# Side-chain substitutions at an antibody interface with rabbit gastrotropin

The starting design was an antibody Fv that lay across the helices of rabbit gastrotropin and the neighbouring strands and loops.

Target: AFTGKFEMESEKNYDEFMKLLGLPSDVVEKSRNIKIVTEIKQDGQDFTWSHHYSGGQIMTNKFTIGKESEIQTFGGKKFKAVVNMEGGKVVANFPNYQHTSEIKGDKLVEVSSIGGVTYERVSKRLA

Starting design: VH: QVQLQESGPGLVKPSQTLSLTCSFSGFSFTKLAIEIGWIRQPSGKGLEWLAYIDSEDEKEYNPSLKSRLTISKDTSKNQVSLKITSVTAADTAVYFCARMFFQLAGYWGQGTLVTVSS VL: DIQMTQSTSSLSASVGDRVTITCRASQRVGFLLAWYQQKPGKAVKLLIYYLFFRLSGVPSRFSGSGSGTDYTLTISSLQQEDFATYFCQQRHDLPLTFGQGTKLEIK

Folding the sequences together gives this model.
Amino acid sequence: AFTGKFEMESEKNYDEFMKLLGLPSDVVEKSRNIKIVTEIKQDGQDFTWSHHYSGGQIMTNKFTIGKESEIQTFGGKKFKAVVNMEGGKVVANFPNYQHTSEIKGDKLVEVSSIGGVTYERVSKRLA
Amino acid sequence: QVQLQESGPGLVKPSQTLSLTCSFSGFSFTKLAIEIGWIRQPSGKGLEWLAYIDSEDEKEYNPSLKSRLTISKDTSKNQVSLKITSVTAADTAVYFCARMFFQLAGYWGQGTLVTVSS
Amino acid sequence: DIQMTQSTSSLSASVGDRVTITCRASQRVGFLLAWYQQKPGKAVKLLIYYLFFRLSGVPSRFSGSGSGTDYTLTISSLQQEDFATYFCQQRHDLPLTFGQGTKLEIK
């Protein structure tokens, strides 16, 4: 269900979320302009989740639902987390941070939350 | 304005413990993406990362030195400390503290020289 | 550990020259590469992060790029104030590691 390539088309609350993290304002502004293509390969409970960034760089995370995995986030830090499937959503919980991903129609919807502040990214499936 | 200043003993005898303090100002050490770290530079040589600590007291150490390093913070004093036990001449270096974001050292102190000598 | 190698320890150039400083990683580090400038008697400065983003206040003559395990810092028109030592740094894996440095000397 998640297997495919998805191109980022819209986002919500980017500025508010990034300022909450404490990043310098020029870092926040420059990171906004990065285009992301997300490539997901799902084989049962095994996922390969790759982000293809502007300029040809790729960041890949591999995880198995229910097993502890090392996940590298956009900021570059690596965390150990158990990634679960909950109601059709891929859910990762980190200290003070939650990420969820789900397929809605032909789109990938990703939500990142810290406390009551959420960031949403919507990506369309490429033909 | 972000500022960091290192303080230390200047001279330490072999086998003793080296204690360093980073006093900082101009930012709050409460944000999730911020770390304060220590990097050293032996004379005429490159940079070596030692450790960092974040606002949630999560710590990371260079594994080559981990058994000898302790990093800690005192948020009420705006200070981060580093201890290195059992020092040798190889620990002679300029020691820098830095405010980091996502493991990038964006702001550096001026450094403090520590010499290990009998 | 990821080793960062700057095989050129010293590089001479004239004001106005295009200068390229190279850094090789023992494995791919992607966007998680940065460049720092160190001048004698001054605090170290972060110049480039995420491979090619300039930190605020860094002149546009500085640019970064990379492919595979090879990474470069380019100064498009060298200025007198660019005389310094330049270090690459990876943050793909802990421990954080730096290249050995390349000292840029102006002829």
């Amino acid at each position: 269900a998640f297997t495919g390539k998805f191109e980022m088309e819209s986002e919500k609350n980017y500025d508010e979320f990034m300022k909450l993290l404490g990043l310098p304002s020029d870092v926040v502004e420059k990171s906004r302009n990065i285009k992301i293509v997300t490539e997901i390969k799902q084989d049962g409970q095994d996922f390969t989740w790759s982000h293809h960034y502007s300029g040809g760089q790729i960041m890949t995370n591999k995880f198995t639902i229910g097993k502890e995995s090392e996940i590298q986030t956009f900021g570059g830090k690596k965390f150990k987390a158990v990634v679960n499937m909950e109601g059709g959503k891929v859910v990762a919980n980190f200290p003070n941070y939650q990420h969820t991903s789900e397929i809605k129609g032909d789109k990938l919807v990703e939500v990142s939350s810290i406390g009551g502040v959420t960031y949403e990214r919507v990506s369309k499936r490429l033909a | 304005q972000v500022q960091l200043q290192e303080s230390g003993p200047g001279l330490v005898k072999p086998s003793q413990t080296l204690s360093l303090t980073c006093s900082f100002s101009g930012f709050s050490f409460t944000k999730l993406a911020i770390e304060i770290g220590w990097i050293r530079q032996p004379s005429g040589k490159g940079l070596e990362w030692l450790a960092y600590i974040d606002s949630e007291d999560e710590k990371e150490y260079n594994p080559s030195l981990k058994s000898r390093l302790t990093i800690s913070k005192d948020t009420s004093k705006n200070q981060v400390s580093l201890k290195i036990t059992s020092v040798t001449a190889a620990d002679t270096a300029v020691y820098f503290c830095a405010r980091m974001f996502f493991q990038l050292a964006g702001y550096w102190g001026q450094g403090t020289l520590v010499t290990v000598s009998s | 550990d990821i080793q960062m190698t700057q095989s050129t320890s010293s590089l001479s150039a004239s004001v106005g020259d295009r200068v390229t400083i190279t850094c090789r990683a023992s494995q791919r580090v992607g966007f998680l590469l940065a460049w720092y400038q160190q001048k004698p008697g001054k605090a170290v400065k972060l110049l480039i992060y995420y491979l090619f983003f300039r930190l605020s206040g860094v002149p546009s003559r500085f640019s970064g790029s990379g492919s595979g395990t090879d990474y470069t810092l380019t100064i498009s028109s060298l200025q007198q104030e660019d005389f310094a030592t330049y270090f690459c740094q990876q943050r793909h894996d802990l421990p954080l590691t730096f290249g050995q440095g390349t000292k840029l000397e102006i002829k």

Numbering is sequential along each chain, and numbered residues without a chain label belong to the target. The heavy chain covered Leu21 to Pro24 and formed salt bridges to Lys77 through heavy-chain Glu35 and heavy-chain Asp54. The light chain reached from the helix bearing Asp26 and Lys30 to Gln57 and the stretch from Gln72 to Lys78. This design was the first baseline. All structures and effects described here are predictions from a model, untested by experiment.

## Mutant 1

Histidine stood in place of both light-chain Tyr49, which touched Val27, and light-chain Ser56, which lay against Asp26. The mutant was predicted to bind worse and was dropped. It still met Val27 and kept a backbone hydrogen bond to Asp26, but packing against Asp26 and some heavy-chain contacts shifted or vanished. Neither substitution could be singled out.

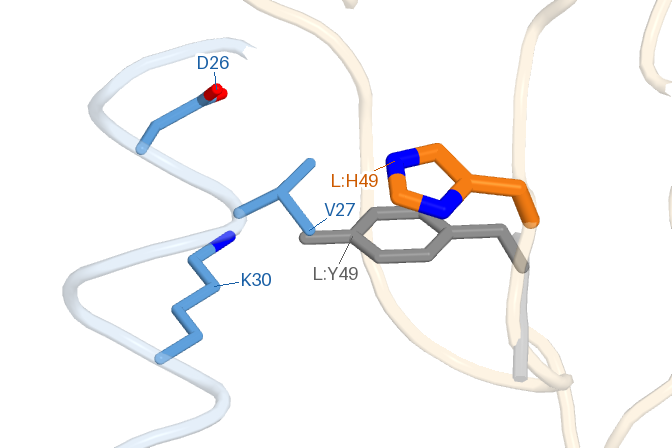
Histidine (orange) in place of light-chain Tyr49 (gray), with target Asp26, Val27 and Lys30 in blue. The close-ups each come from a single predicted structure, whose polar contacts are dashed; only those that persist from model to model count as bonds in the text.

## Mutant 2

This mutant had glutamine in place of heavy-chain Glu35, a salt-bridge partner of Lys77, and asparagine in place of light-chain Phe53, which touched Lys30 and Ile34. It was predicted to bind far worse, and no reliable complex emerged. Removing a negative charge beside Lys77 was a plausible cause.

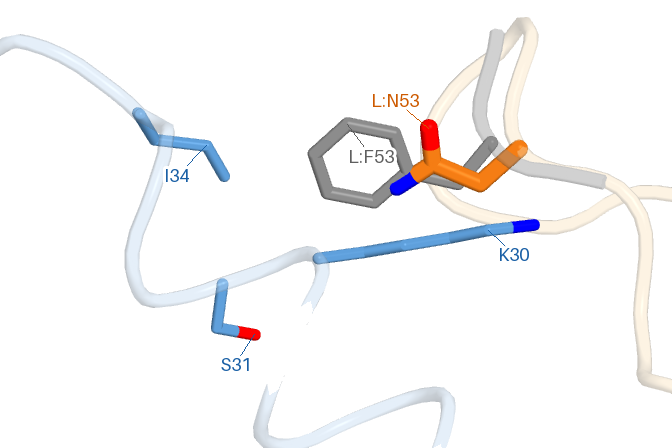
Asparagine in place of light-chain Phe53, near target Lys30, Ser31 and Ile34.

## Mutant 3

Isoleucine was put in place of heavy-chain Lys31, which touched Gly22, and tryptophan in place of both light-chain Phe31, beside Tyr53 and Gln57, and light-chain Tyr50, beside Phe74. Together they were predicted to diminish binding greatly. The antibody could not be placed with confidence; two larger rings may have crowded the interface.

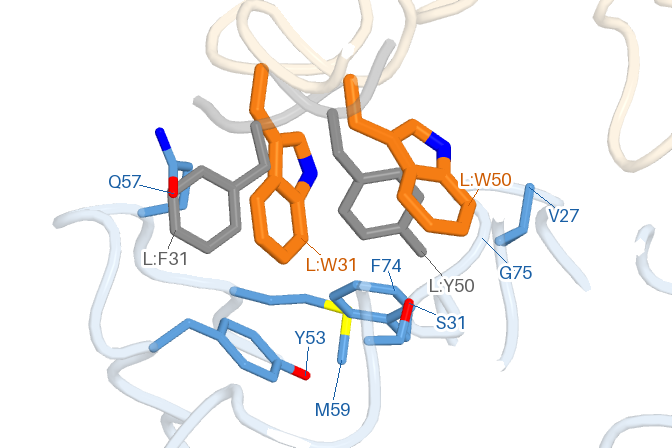
Tryptophan in place of light-chain Phe31 and light-chain Tyr50, near target Tyr53, Gln57 and Phe74.

## Mutant 4

Histidine in place of light-chain Ser56 was paired with tryptophan in place of light-chain His92. The old residues made backbone hydrogen bonds to Asp26 and Gln72, respectively. Predicted to bind better, this mutant became the baseline. Both bonds persisted, and the tryptophan also rested against Gln72, suggesting that its broad ring supplied useful surface.

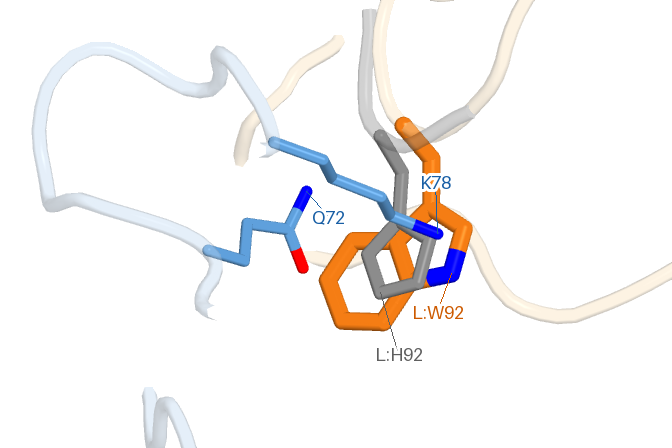
Tryptophan in place of light-chain His92, near target Gln72 and Lys78.

## Mutant 5

Asparagine stood in place of heavy-chain Glu56, which bonded to Asn96; lysine in place of light-chain Tyr50, which bonded to the Phe74 backbone; and tryptophan in place of light-chain Phe53, beside Lys30 and Ile34. The combination was predicted to bind worse. The asparagine kept its hydrogen bond but lost packing, the lysine touched Phe74 without bonding, and the tryptophan reached nothing new. A charged side chain probably suited Phe74 less than a ring did.

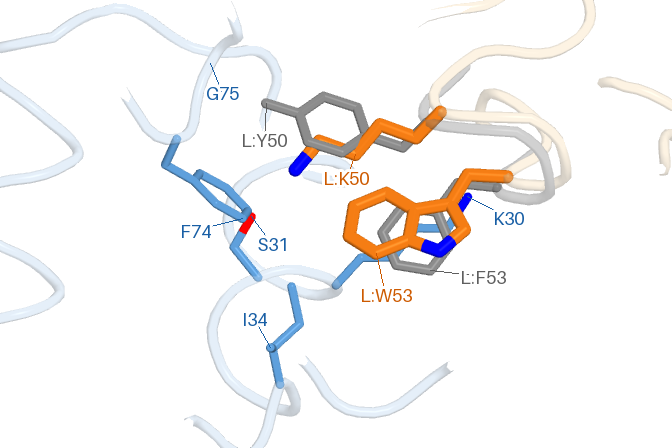
Tryptophan in place of light-chain Phe53 and lysine in place of light-chain Tyr50, near target Lys30, Ile34 and Phe74.

## Mutant 6

Threonine was put in place of heavy-chain Phe102, which spanned Leu23 and Gly75, and glycine in place of light-chain Leu55, which grazed Asp26 and Lys30. Predicted binding was about the same, and the baseline stood. The threonine lost Leu23 but kept Gly75; new contacts elsewhere, including one with Met59, may have compensated.

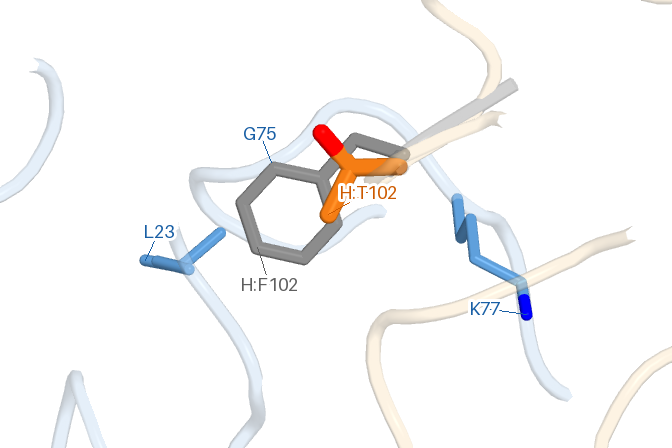
Threonine in place of heavy-chain Phe102, near target Leu23, Gly75 and Lys77.

## Mutant 7

Glutamine stood in place of both heavy-chain Lys31, beside Gly22, and light-chain Leu32, which rested on Gly76. The pair was predicted to diminish binding sharply and gave no dependable structure. One possibility was that a polar amide fitted poorly where leucine had covered the glycine.

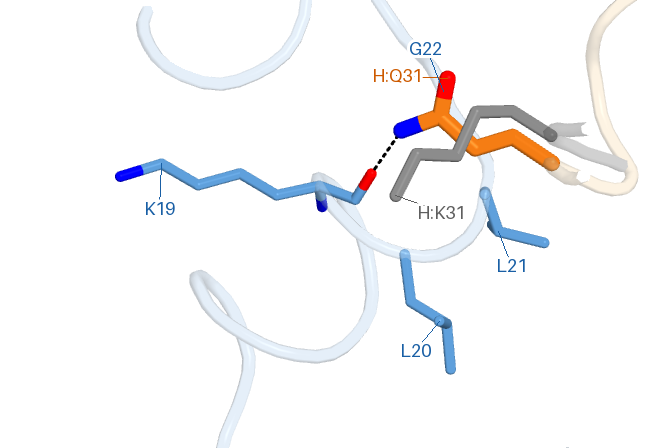
Glutamine in place of heavy-chain Lys31, near target Lys19 to Gly22.

## Mutant 8

This mutant carried methionine in place of heavy-chain Lys31, beside Gly22, and aspartate in place of heavy-chain Phe102, which touched Leu23 and Gly75. It was predicted to bind worse. The methionine retained Gly22, while the aspartate reached only Gly75. Since threonine had also lost Leu23 without an evident penalty, charge near this nonpolar patch seemed a likelier cause than size.

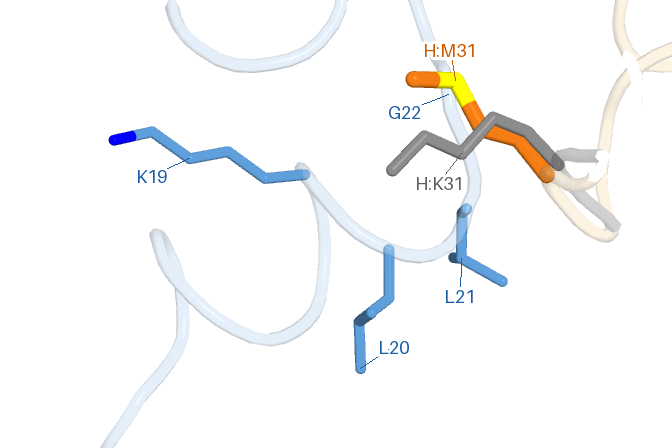
Methionine in place of heavy-chain Lys31, near target Lys19 to Gly22.

## Mutant 9

Asparagine was put in place of three residues: heavy-chain Gln103, against Lys77; light-chain Gly30, at the edge of Gln57; and light-chain Trp92, against Gln72. Predicted binding hardly moved, so none was retained. Contact with Lys77 survived at heavy-chain position 103, and light-chain Asn30 only brushed Gln57 and Ile58. Light-chain Asn92 hydrogen-bonded to Gln72 and, through its backbone, Lys78, perhaps offsetting the lost ring.

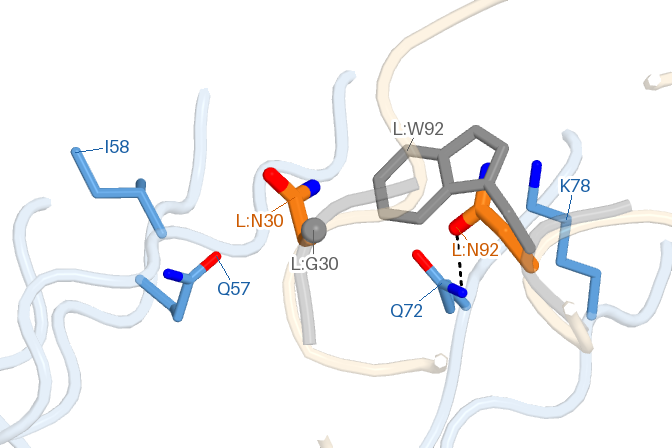
Asparagine in place of light-chain Trp92 and light-chain Gly30, near target Gln57, Ile58, Gln72 and Lys78.

## Mutant 10

Leucine stood in place of heavy-chain Ala33, which touched Leu21 and Leu23, and serine in place of light-chain His56, beside Asp26. These substitutions were predicted to diminish binding. Both positions kept their contacts, which left the result unexplained locally, although other heavy-chain contacts with Leu23, Lys77 and Asn96 were lost.

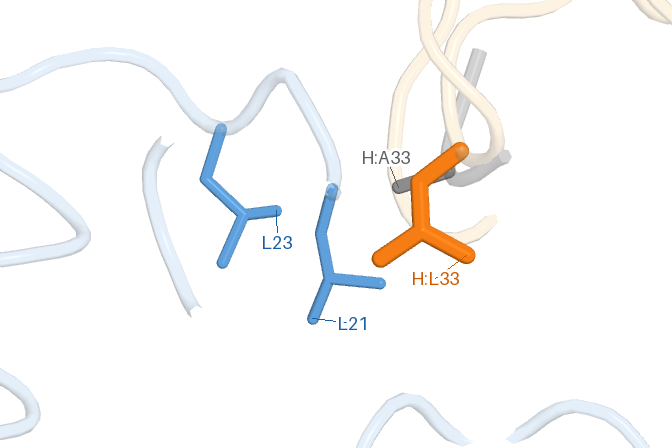
Leucine in place of heavy-chain Ala33, near target Leu21 and Leu23.

## Mutant 11

Leucine in place of heavy-chain Ala33 and serine in place of light-chain His56 recurred, now with phenylalanine in place of light-chain Leu32, which covered Gly76. This mutant was predicted to bind far worse than the baseline. The ring reached Phe74 as well as Gly76, but neighbouring contacts rearranged and heavy-chain Leu32 lost Ile114. Comparison with mutant 10 implicated the phenylalanine, whose bulk may have shifted the antibody.

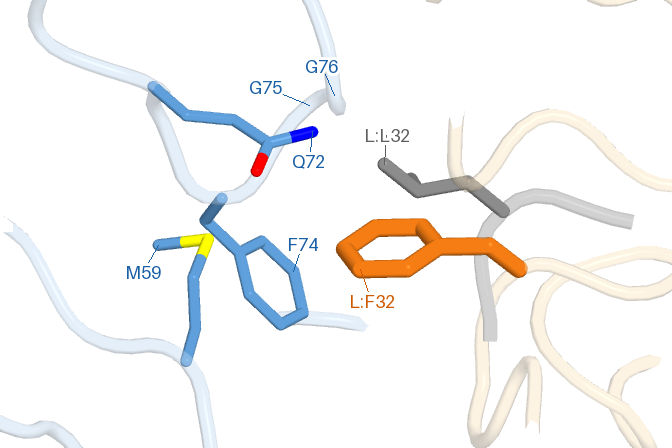
Phenylalanine in place of light-chain Leu32, near target Phe74, Gly75 and Gly76.

## Mutant 12

Asparagine was put in place of light-chain Phe53, against Lys30 and Ile34; serine in place of light-chain His56, beside Asp26; and histidine in place of light-chain Arg91, which bonded to the Gly75 backbone. The set was predicted to boost binding and became the baseline. The asparagine lost Ile34, the other two kept their contacts, and the heavy chain gained hydrogen bonds to the Lys19 and Leu20 backbones, perhaps through a small change in seating. Tolerance of this asparagine also pointed to the loss of heavy-chain Glu35 as the problem in mutant 2.

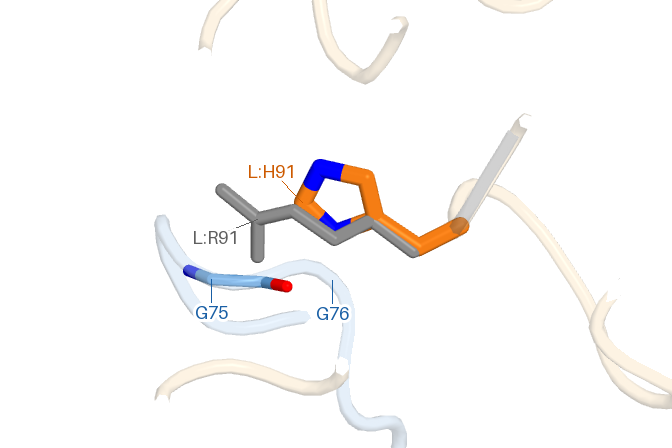
Histidine in place of light-chain Arg91, near target Gly75 and Gly76.

## Mutant 13

Leucine in place of heavy-chain Ala33, beside Leu21 and Leu23, accompanied aspartate in place of light-chain Trp92, against Gln72. The mutant was predicted to bind about as well as the baseline, which was kept. The leucine preserved alanine's contacts, and the aspartate hydrogen-bonded to Gln72 and, through its backbone, Lys78. Polar bonding again appeared able to replace ring packing there.

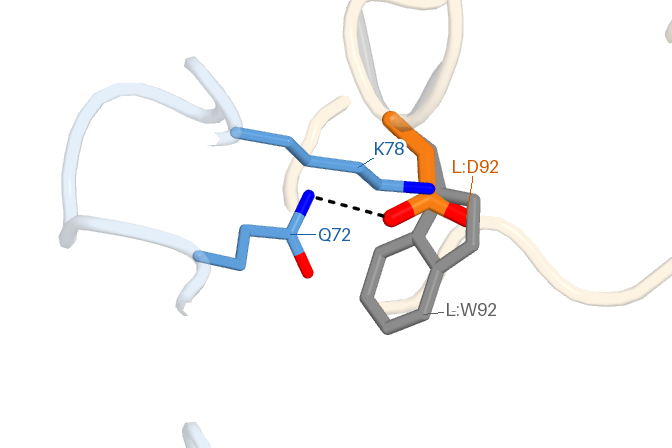
Aspartate in place of light-chain Trp92, near target Gln72 and Lys78.

## Mutant 14

Glutamine stood in place of both heavy-chain Asp54, then only marginally touching Lys77, and light-chain Leu55, which skirted Asp26 and Val27. Leucine stood in place of light-chain Phe31, which touched Gln57, Met59 and Phe74. The mutant was predicted to bind far worse, and its placement was uncertain. Losing the ring or the negative charge could have been responsible.

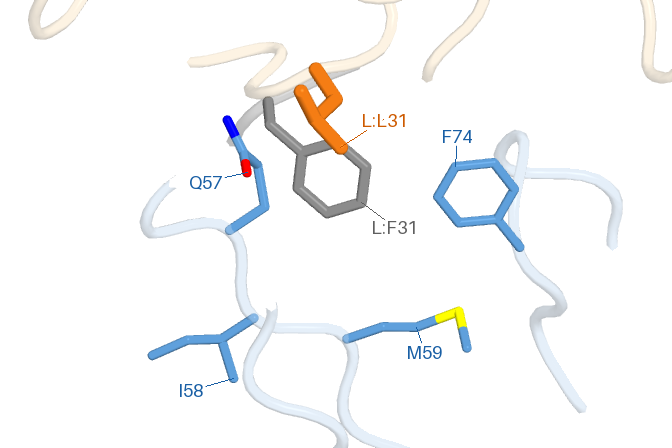
Leucine in place of light-chain Phe31, near target Gln57, Met59 and Phe74.

## Mutant 15

This mutant had leucine in place of heavy-chain Glu56, which bonded to Asn96, and asparagine in place of heavy-chain Gln103, against Lys77. It was predicted to bind slightly worse. Both new residues made only glancing contact. Leucine's side chain cannot hydrogen-bond, and this, with looser packing around Lys77, may have explained the small cost.

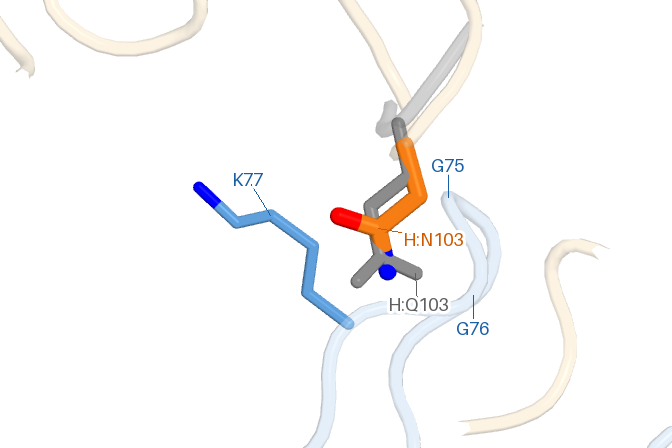
Asparagine in place of heavy-chain Gln103, near target Gly75, Gly76 and Lys77.

## Mutant 16

Asparagine was put in place of light-chain Gly30, which had no lasting contact, and phenylalanine in place of light-chain Tyr50, against Phe74. The pair was predicted to boost binding and was carried forward. The asparagine hydrogen-bonded to the Ile58 backbone, and the phenylalanine touched both Phe74 and Gly75. Either could have helped; the tyrosine had no longer been bonding to the target, so its hydroxyl was probably dispensable.

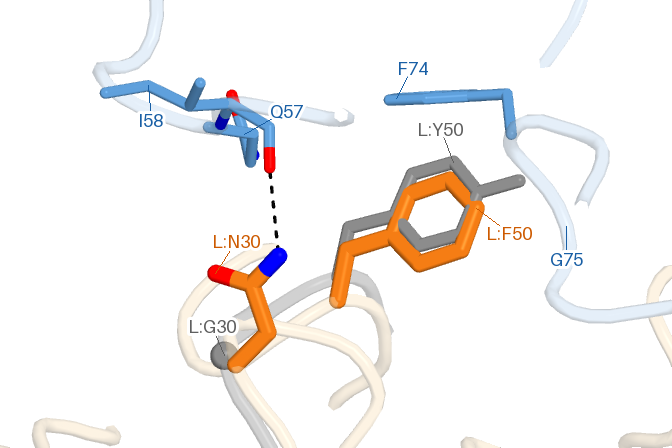
Phenylalanine in place of light-chain Tyr50 and asparagine in place of light-chain Gly30, near target Ile58, Phe74 and Gly75.

## Mutant 17

Glutamine stood in place of heavy-chain Lys31, which touched Gly22 and bonded to the Lys19 backbone, and glutamate in place of heavy-chain Asp54, salt-bridged to Lys77. Predicted binding was essentially unchanged, and the baseline remained. Both residues reproduced the old interactions. Tolerance of this glutamine suggested that mutant 7 had suffered mainly from losing light-chain Leu32.

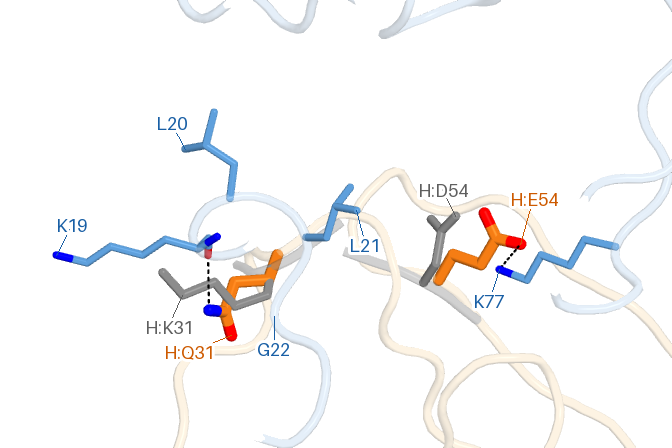
Glutamine in place of heavy-chain Lys31 and glutamate in place of heavy-chain Asp54, near target Lys19, Gly22 and Lys77.

## The preferred design and its interface

Mutant 16 was the best overall and was predicted to bind far better than the start, with a confidently modelled interface. It differed only in the light chain, carrying asparagine at positions 30 and 53, phenylalanine at 50, histidine at 91 and tryptophan at 92.

Final design: VH: QVQLQESGPGLVKPSQTLSLTCSFSGFSFTKLAIEIGWIRQPSGKGLEWLAYIDSEDEKEYNPSLKSRLTISKDTSKNQVSLKITSVTAADTAVYFCARMFFQLAGYWGQGTLVTVSS VL: DIQMTQSTSSLSASVGDRVTITCRASQRVNFLLAWYQQKPGKAVKLLIYFLFNRLSGVPSRFSGSGSGTDYTLTISSLQQEDFATYFCQQHWDLPLTFGQGTKLEIK

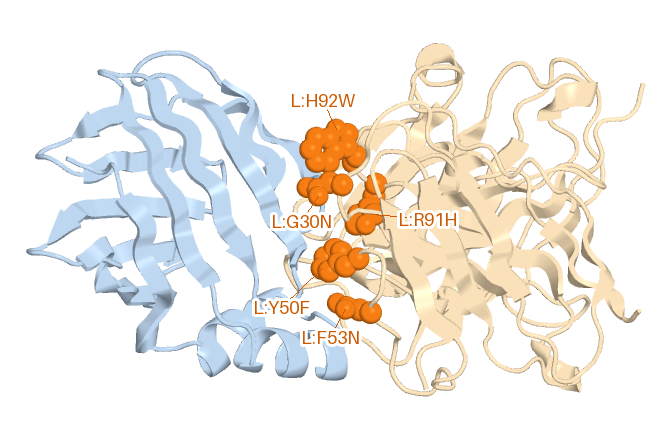
The final complex, with the target pale blue, the antibody pale orange and side chains that differ from the start as orange spheres.

Because substitutions came in groups, most positional preferences remained inferences. The predictions favored a binder that enclosed target Phe74 to Lys78. Acidic side chains at heavy-chain positions 35 and 54 met Lys77, and light-chain Asp93, never varied, met Lys78. Phenylalanines at light-chain positions 31 and 50 flanked Phe74, while light-chain Leu32 covered Gly76 and light-chain His91 bonded to Gly75.

Around this core, the predictions favored backbone hydrogen bonds from heavy-chain positions 32 and 33 to Leu20 and Leu21, an amide at light-chain position 30 for Ile58, and a hydrogen-bonding side chain at heavy-chain position 56 for Asn96. Light-chain position 92 accepted either tryptophan or a short polar residue. The predictions disfavored mutants that removed negative charge near Lys77, put glutamine or phenylalanine at light-chain position 32, enlarged both rings beside Phe74, or placed charge at light-chain position 50 or heavy-chain position 102.